Side-chain changes in a minibinder against RimP

The target is ribosome maturation factor RimP from Leuconostoc citreum: MANKVAQEISTLIEPLINAQQLLLWDVSYTKEGGQKVLRILIDKRNHEFITMDDITTFTQAVNELLDTIEPDPIPEAYMLDISSPGADRPLIRPWHYEWAKASGENILVAFFVAKNGQKKWQGKIETIDDKGITLTTSSETIVCTFDEIAKAVLDTQF

The starting design is a minibinder of 65 residues: MKRRRVFVEIQQDDGVRISLEITLVRDRRDGRFEITDVRLRFVRRRRTKRDVPPLLERVRRELRR

Here is the predicted structure of the unmutated complex.
Amino acid sequence: MANKVAQEISTLIEPLINAQQLLLWDVSYTKEGGQKVLRILIDKRNHEFITMDDITTFTQAVNELLDTIEPDPIPEAYMLDISSPGADRPLIRPWHYEWAKASGENILVAFFVAKNGQKKWQGKIETIDDKGITLTTSSETIVCTFDEIAKAVLDTQF
Amino acid sequence: MKRRRVFVEIQQDDGVRISLEITLVRDRRDGRFEITDVRLRFVRRRRTKRDVPPLLERVRRELRR
């Protein structure tokens, strides 16, 4: 889940998220290729695509907060990455699956172990419970637990 | 392919280099491109008492076309 820095940043930026009526998808602070990266994934609340104005306004507010807040939550150099989750939106937390179901879009699911001869399936989420999901594909219905899923992303068709 | 990615790098007057990656998808209803994903990245230095020009002003100007 989020580390201590990511949790602290999440708390600090929540007023900014709310003031712009955005949705906070995820915050992470990790080392990628020798570079510390603070990644903040934001989205619009009503299943709308994020705009350049949304990103630039939020980035400016976050950058100002990080320049002024005391004590400095990250007293080192790092990459600040303010991004939408993308059209291939990663489904990491259980509420992301509920969001994906509500969107009506397909998802792509990769399993650790093949199901019916395939590790990767495309379909719509039919049901979600505390153990997993039911996925309706073009050929069949697949019942799986979250533990069986190696990776899941939204598959928006345009 | 319906998806297109645009990469832009902008150097601000204070030396900050901003990377933009914009994903565009053609809307089937009117044929116009819609932005579906934006990624904005730059390196934040250790905090110092420097004059800081308005972040993103040049980015906003370049993208208003």
């Amino acid at each position: 889940m989020a580390n201590k820095v990511a949790q602290e940043i999440s708390t600090l930026i929540e007023p900014l998220i709310n003031a712009q009526q955005l949705l906070l998808w995820d915050v992470s602070y990790t080392k990628e290729g020798g570079q510390k990266v603070l990644r903040i994934l934001i989205d619009k609340r009503n299943h709308e695509f994020i705009t350049m104005d949304d990103i630039t306004t939020f980035t400016q507010a976050v950058n100002e907060l990080l320049d002024t807040i005391e004590p400095d939550p990250i007293p080192e150099a790092y990459m600040l990455d303010i991004s939408s989750p993308g059209a291939d939106r990663p489904l990491i937390r259980p509420w992301h699956y509920e969001w994906a179901k509500a969107s009506g879009e397909n998802i792509l699911v990769a399993f650790f172990v093949a199901k019916n001869g395939q590790k990767k399936w495309q379909g719509k989420i039919e049901t979600i419970d505390d153990k997993g999901i039911t996925l309706t594909t073009s050929s069949e219905t697949i019942v799986c637990t979250f533990d069986e899923i190696a990776k899941a992303v939204l598959d928006t068709q345009f | 392919m319906k998806r297109r990615r645009v990469f832009v790098e902008i150097q601000q007057d204070d030396g900050v280099r901003i990377s933009l990656e914009i994903t565009l998808v053609r809307d089937r209803r009117d044929g116009r491109f819609e932005i579906t994903d934006v990624r904005l990245r730059f390196v934040r230095r250790r905090r110092t008492k420097r004059d800081v020009p308005p972040l993103l002003e040049r980015v906003r100007r370049e993208l208003r076309r």

The binder's third strand lies alongside a strand of the target, making backbone hydrogen bonds with the target's Tyr78, Leu80, Ile82 and Ser84. Its side chains also reach the target helix running from Met52 to Thr68, while the binder's following loop and helix lie nearby. All structures and effects on binding described here are computed estimates, untested by experiment. Each change is made to the binder in the running best, which at first is the starting design.

Does changing leucine 56 to lysine improve binding to the target? No, it is predicted to be roughly neutral. Leu56, in the binder's helix, rests against the target's Thr56, Thr59 and Gln60, whereas lysine finds no lasting partner. That packing seems dispensable, or is offset by a new hydrogen bond from binder Arg47 to the backbone of target Leu66. Leucine stays.

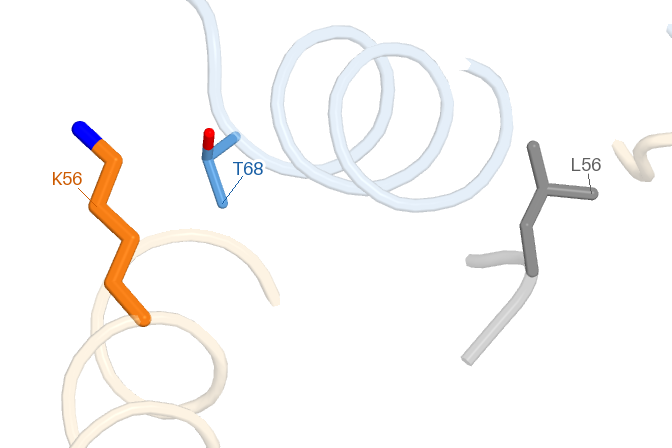
Leucine 56 to lysine near target Thr68, with the old side chain in gray, the new one in orange and the target in blue. Here and below, any dashes link polar atoms that lie close in one sampled model; the discussion ignores those that don't recur across predictions.

How does changing phenylalanine 42 to aspartate alter the way the binder recognises the target? Predicted recognition worsens sharply. Phe42, in the third strand, fits against the target's Thr59, Asn63 and Leu80. With aspartate, the binder cannot be placed reliably, probably because a short, charged side chain suits this sheltered space poorly.

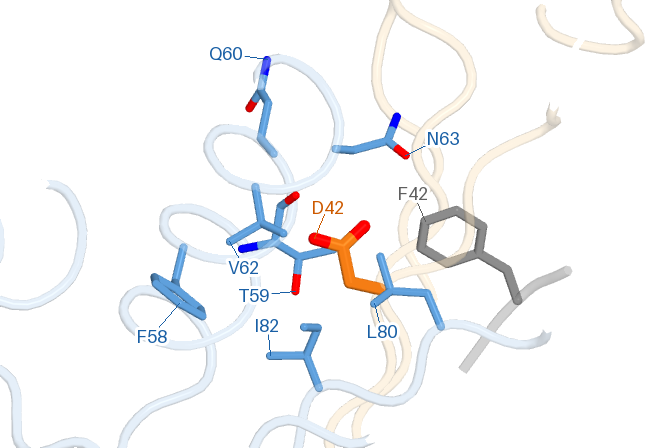
Phenylalanine 42 to aspartate, among target residues including Thr59, Asn63 and Leu80.

Does the valine 43 to tyrosine design bind less or more avidly than the running best? Much less avidly, according to the prediction. Val43, also in the third strand, touches target Met79, and tyrosine extends that contact to Ala77 and Tyr78. Elsewhere, binder Val25 parts from target Phe158, but the contacts do not readily explain so large a drop.

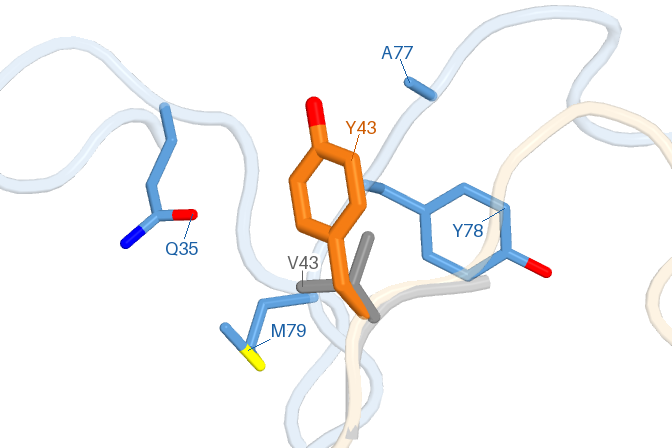
Valine 43 to tyrosine, with target Gln35, Ala77, Tyr78 and Met79.

Does changing arginine 44 to histidine improve binding? No, it makes predicted binding worse. At the end of the third strand, Arg44 hydrogen bonds to the target's Asn63, Tyr78 and Leu66 backbone, lies against Leu80 and forms a salt bridge with Asp67. Histidine keeps the Asn63 bond and the strand pairing but loses those other interactions, plausibly because it is shorter and mostly uncharged.

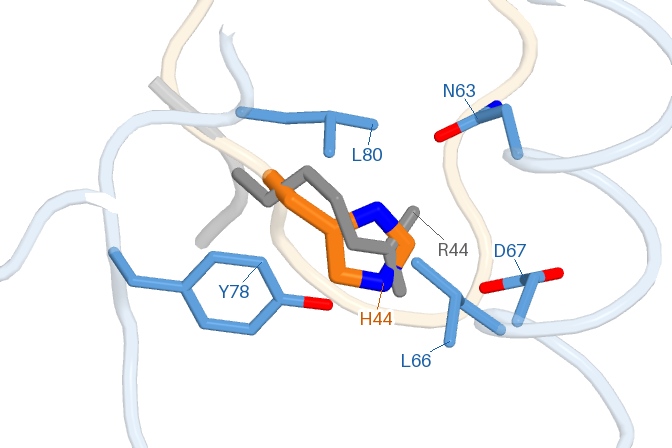
Arginine 44 to histidine, with target Asn63, Leu66, Asp67, Tyr78 and Leu80.

How does changing arginine 44 to methionine affect recognition? In the model it becomes far worse, and no dependable bound arrangement emerges. Methionine is long and flexible, but it cannot reproduce arginine's side-chain hydrogen bonds or its salt bridge to target Asp67. The position appears to need a polar tip as well as length.

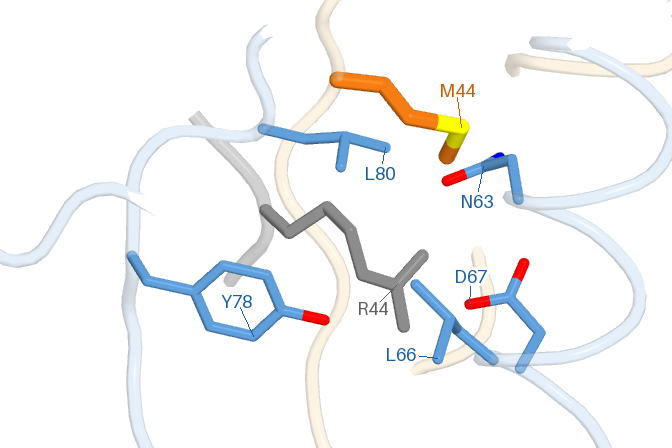
Arginine 44 to methionine, with target Asn63, Leu66, Asp67, Tyr78 and Leu80.

Does the arginine 47 to lysine design bind less or more avidly? It is expected to bind less avidly. From the loop after the third strand, Arg47 forms salt bridges with the target's Glu70 and Asp72 and hydrogen bonds to the backbone of Asp67 and Ile69. Lysine holds none of these, suggesting that positive charge alone does not secure this acidic patch.

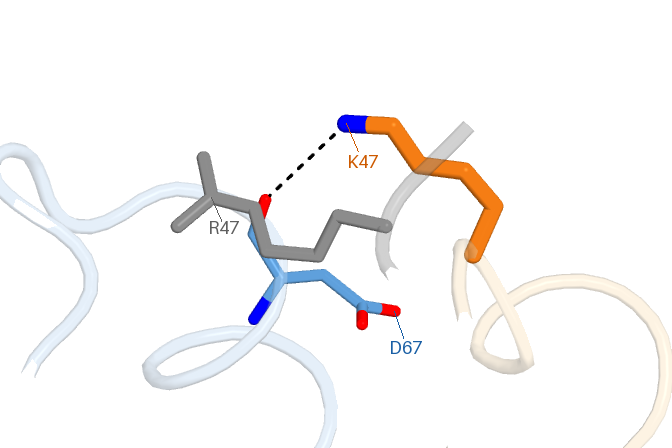
Arginine 47 to lysine, near target Asp67.

Does changing valine 52 to leucine improve binding? Yes, predicted binding improves. Val52, in the binder's helix, has no steady hold on the target. Leucine is a carbon longer and reaches Thr56, Thr59 and Gln60 on the target helix, apparently filling a gap. Binder Leu40 also gains contact with target Thr56, and binder Leu56 with target Met52. This design becomes the running best.

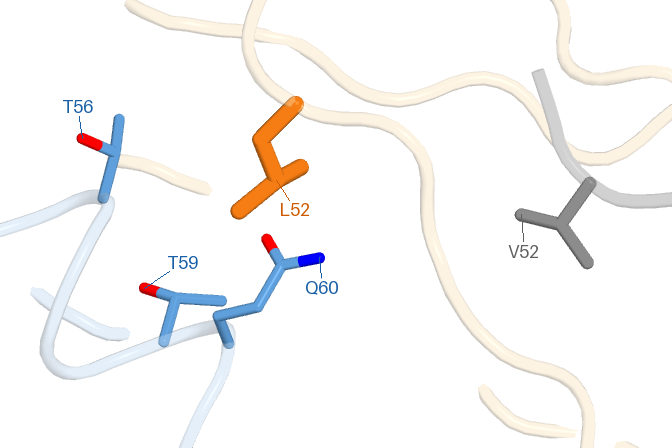
Valine 52 to leucine, with target Thr56, Thr59 and Gln60.

How does changing lysine 49 to threonine alter recognition? Modelled recognition worsens. Lys49, in the binder's loop, only grazes the target's Asn63 and Asp67, and threonine just brushes Asp67. Losing a positive charge near that acid may matter, though such faint contacts leave the cause uncertain.

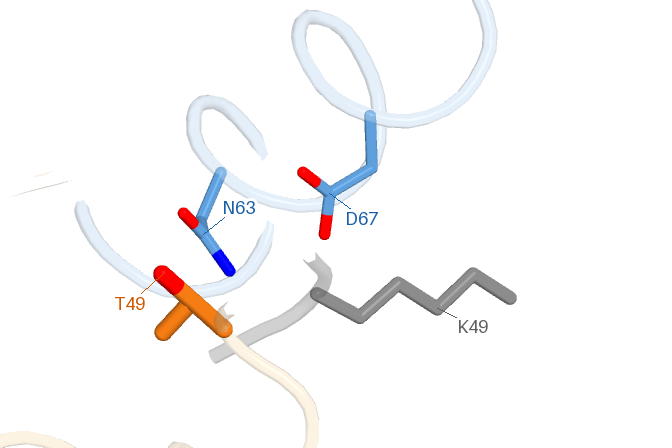
Lysine 49 to threonine, with target Asn63 and Asp67.

Does the phenylalanine 42 to serine design bind less or more avidly than the running best? Far less avidly, by prediction. The ring had been lying against the target's Asn63 and Leu80, and without it the model finds no convincing complex. Since neutral serine fares badly, as aspartate does, the shared problem is probably the loss of a large nonpolar group.

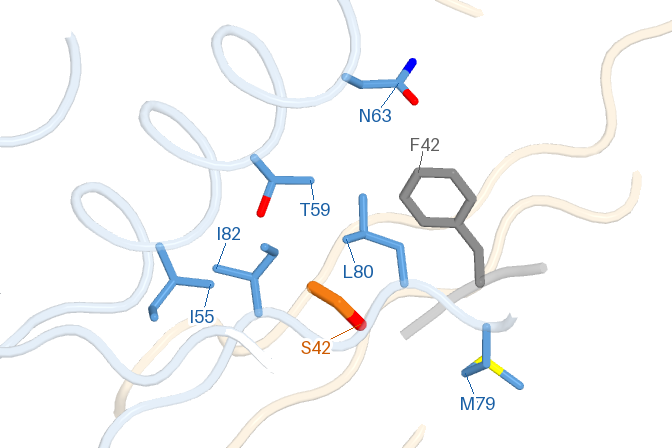
Phenylalanine 42 to serine, among target residues including Thr59, Asn63 and Leu80.

Does changing arginine 45 to methionine improve binding? No, it makes computed binding much worse. Arg45, at the start of the binder's loop, merely skims target Ala77, yet the methionine design has no reliable placement. That slight contact does not explain the result, although the charge may help near an acidic target surface.

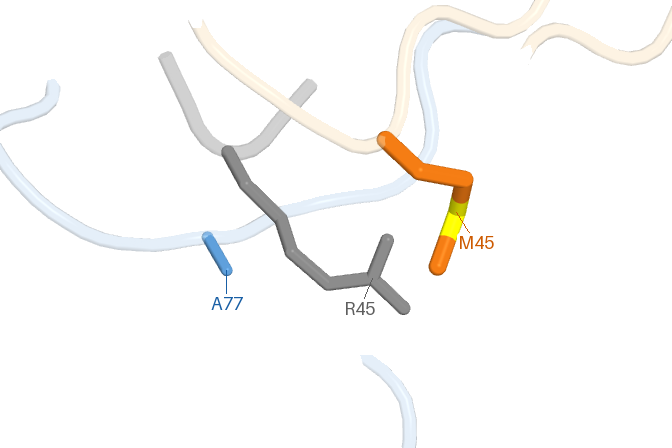
Arginine 45 to methionine, near target Ala77.

How does changing arginine 47 to glycine alter recognition? It is predicted to improve. Position 47 gives up its salt bridges, and glycine instead makes a hydrogen bond from its backbone to target Asp67. Next door, binder Arg46 gains hydrogen bonds to the backbone of the target's Leu66 and Asp67. Glycine's flexibility may let the loop settle with Arg46 serving the acidic patch. Gly47 joins Leu52 in the running best.

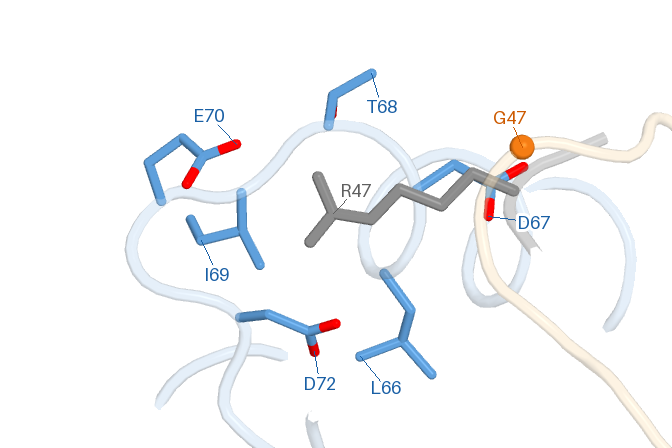
Arginine 47 to glycine, with target residues including Leu66, Asp67, Glu70 and Asp72.

Does the glycine 47 to tyrosine design bind less or more avidly? The prediction is much less avidly. Where glycine's backbone bonds to target Asp67, tyrosine leaves the binder without a trustworthy fit. A bulky ring and a more restricted backbone may be incompatible with the shape of this loop.

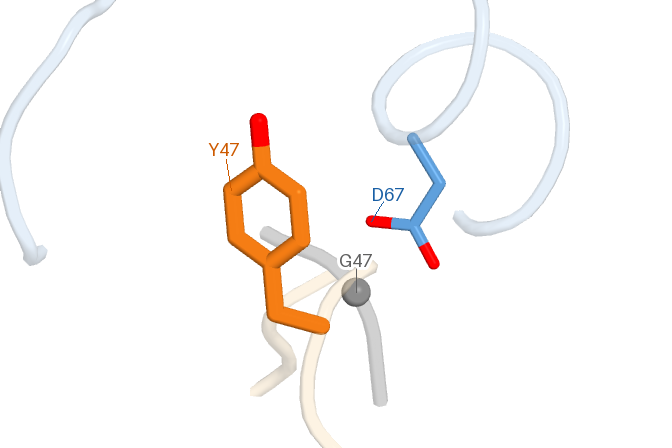
Glycine 47 to tyrosine, near target Asp67.

Does changing arginine 46 to glutamate improve binding? No, modelled binding falls steeply. In the running best, this loop arginine forms salt bridges with the target's Glu70 and Asp72 and bonds to the backbone of Leu66, Asp67 and Ile69. Glutamate loses all of this and lies against target Pro75 and Glu76 instead, most likely repelled from the acidic patch.

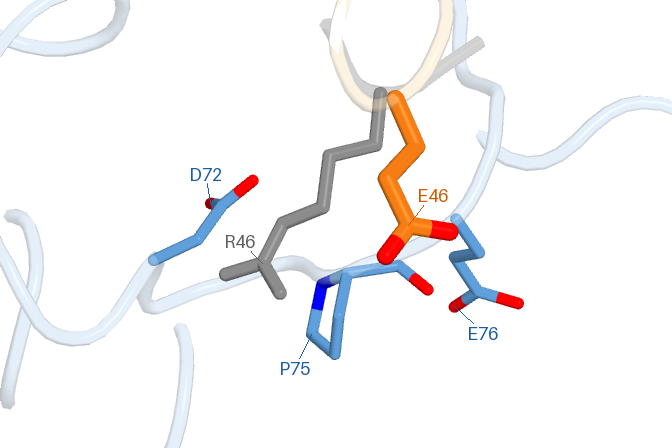
Arginine 46 to glutamate, with target Asp72, Pro75 and Glu76.

How does changing aspartate 13 to alanine affect recognition? Predicted recognition is essentially unchanged. The position lies in a binder loop away from the interface, and neither side chain engages the target. The change is not carried forward.

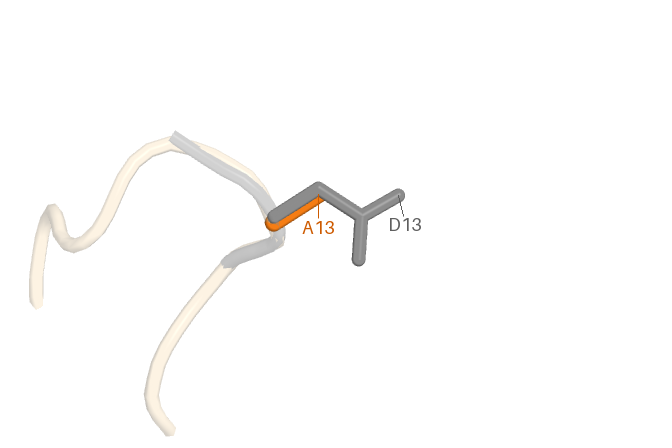
Aspartate 13 to alanine, with no target residue close enough to show.

Does the phenylalanine 42 to tryptophan design bind less or more avidly? About equally avidly, in the model. Tryptophan meets the same target residues, Thr59, Asn63 and Leu80, and keeps the backbone pairing with Leu80. Set beside aspartate and serine, this suggests that a large aromatic side chain is what counts. Phenylalanine stays.

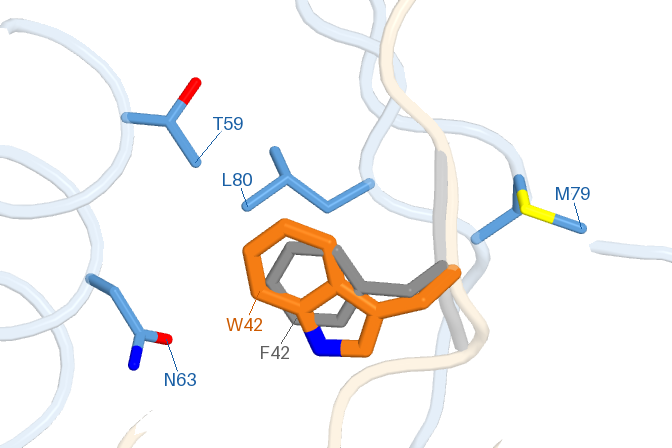
Phenylalanine 42 to tryptophan, with target Thr59, Asn63, Met79 and Leu80.

Does changing arginine 50 to isoleucine improve binding? Yes, it is expected to. Arg50, in the loop leading to the binder's helix, contributes a hydrogen bond from its backbone to target Gln60. Isoleucine instead nestles against the target's Gln60 and Asn63, so a compact nonpolar group seems to suit this helix face. Binder Leu20 and Leu63 also gain contact with target Met52. The running best now carries Ile50 as well.

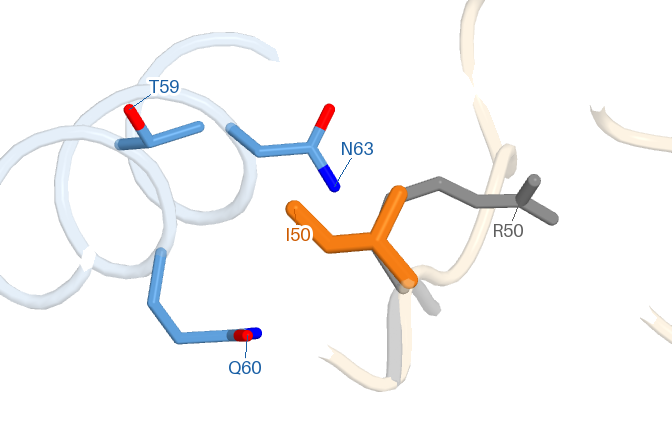
Arginine 50 to isoleucine, with target Thr59, Gln60 and Asn63.

How does changing valine 38 to tyrosine alter recognition? Computed recognition stays about the same. Val38, in the third strand, sits against the target's Met52 and Ile55. Tyrosine adds contact with target Ile50 and Thr51 and a hydrogen bond to the Met52 backbone. However, binder Ile22 and Leu63 lose touch with Met52, so gains and losses may cancel. Valine is retained.

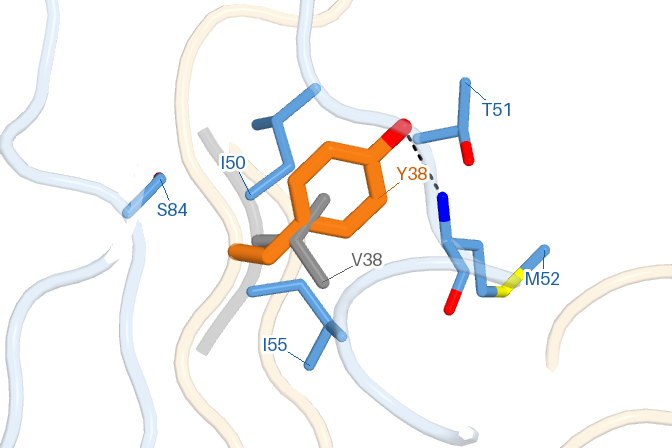
Valine 38 to tyrosine, with target Ile50, Thr51, Met52, Ile55 and Ser84.

Does the arginine 28 to serine design bind less or more avidly than the running best? About equally avidly, by prediction. Arg28, in a binder loop, leans on the target's terminal Phe158 and hydrogen bonds to its backbone. Serine does neither, which suggests that this peripheral contact adds little. The change is not kept.

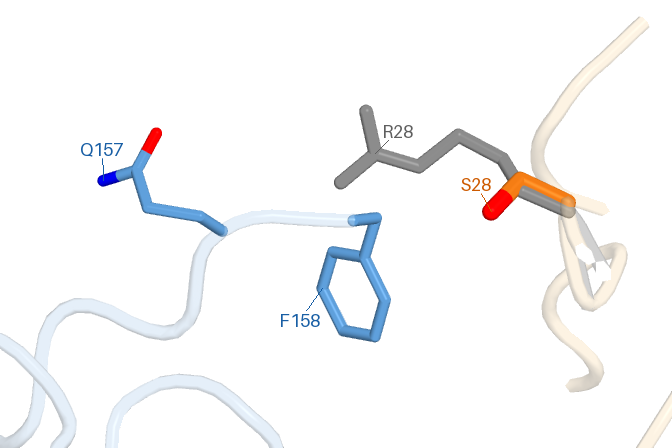
Arginine 28 to serine, with target Gln157 and Phe158.

The best design overall combines valine 52 to leucine, arginine 47 to glycine and arginine 50 to isoleucine. It is predicted to bind far better than the starting design, and its interface is modelled with confidence.

Its sequence is: MKRRRVFVEIQQDDGVRISLEITLVRDRRDGRFEITDVRLRFVRRRGTKIDLPPLLERVRRELRR

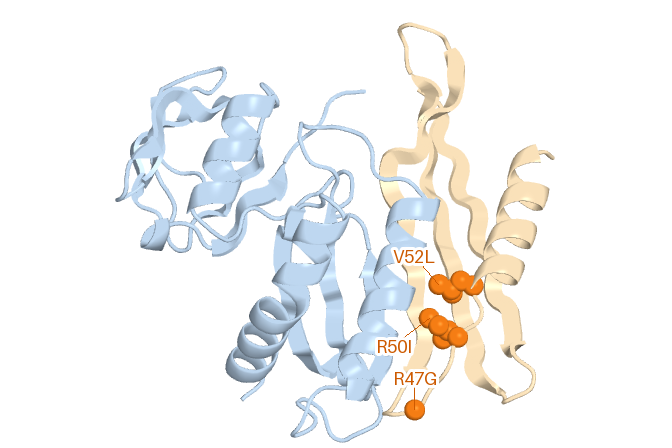
The final complex, with the target in pale blue, the binder in pale orange and the side chains that differ from the start as orange spheres.

For this target, the predictions favor a binder strand that pairs with the target's backbone from Tyr78 to Ser84. Along that strand, binder position 42 needs a large aromatic side chain, phenylalanine or tryptophan, and position 44 does best with arginine, which combines packing, hydrogen bonds and a salt bridge to target Asp67. Valine is strongly preferred to tyrosine at 43, while 38 accepts either.

In the binder's following loop, the predictions favor arginine at 46 facing the target's Glu70 and Asp72, a flexible glycine at 47, and keeping the positive Arg45 and Lys49. Against the target helix, they favor nonpolar side chains with enough reach, isoleucine at binder position 50 and leucine at 52. The changes to avoid are small polar residues at 42, methionine at 44 or 45, histidine at 44, a negative charge at 46, lysine or tyrosine at 47, and threonine at 49.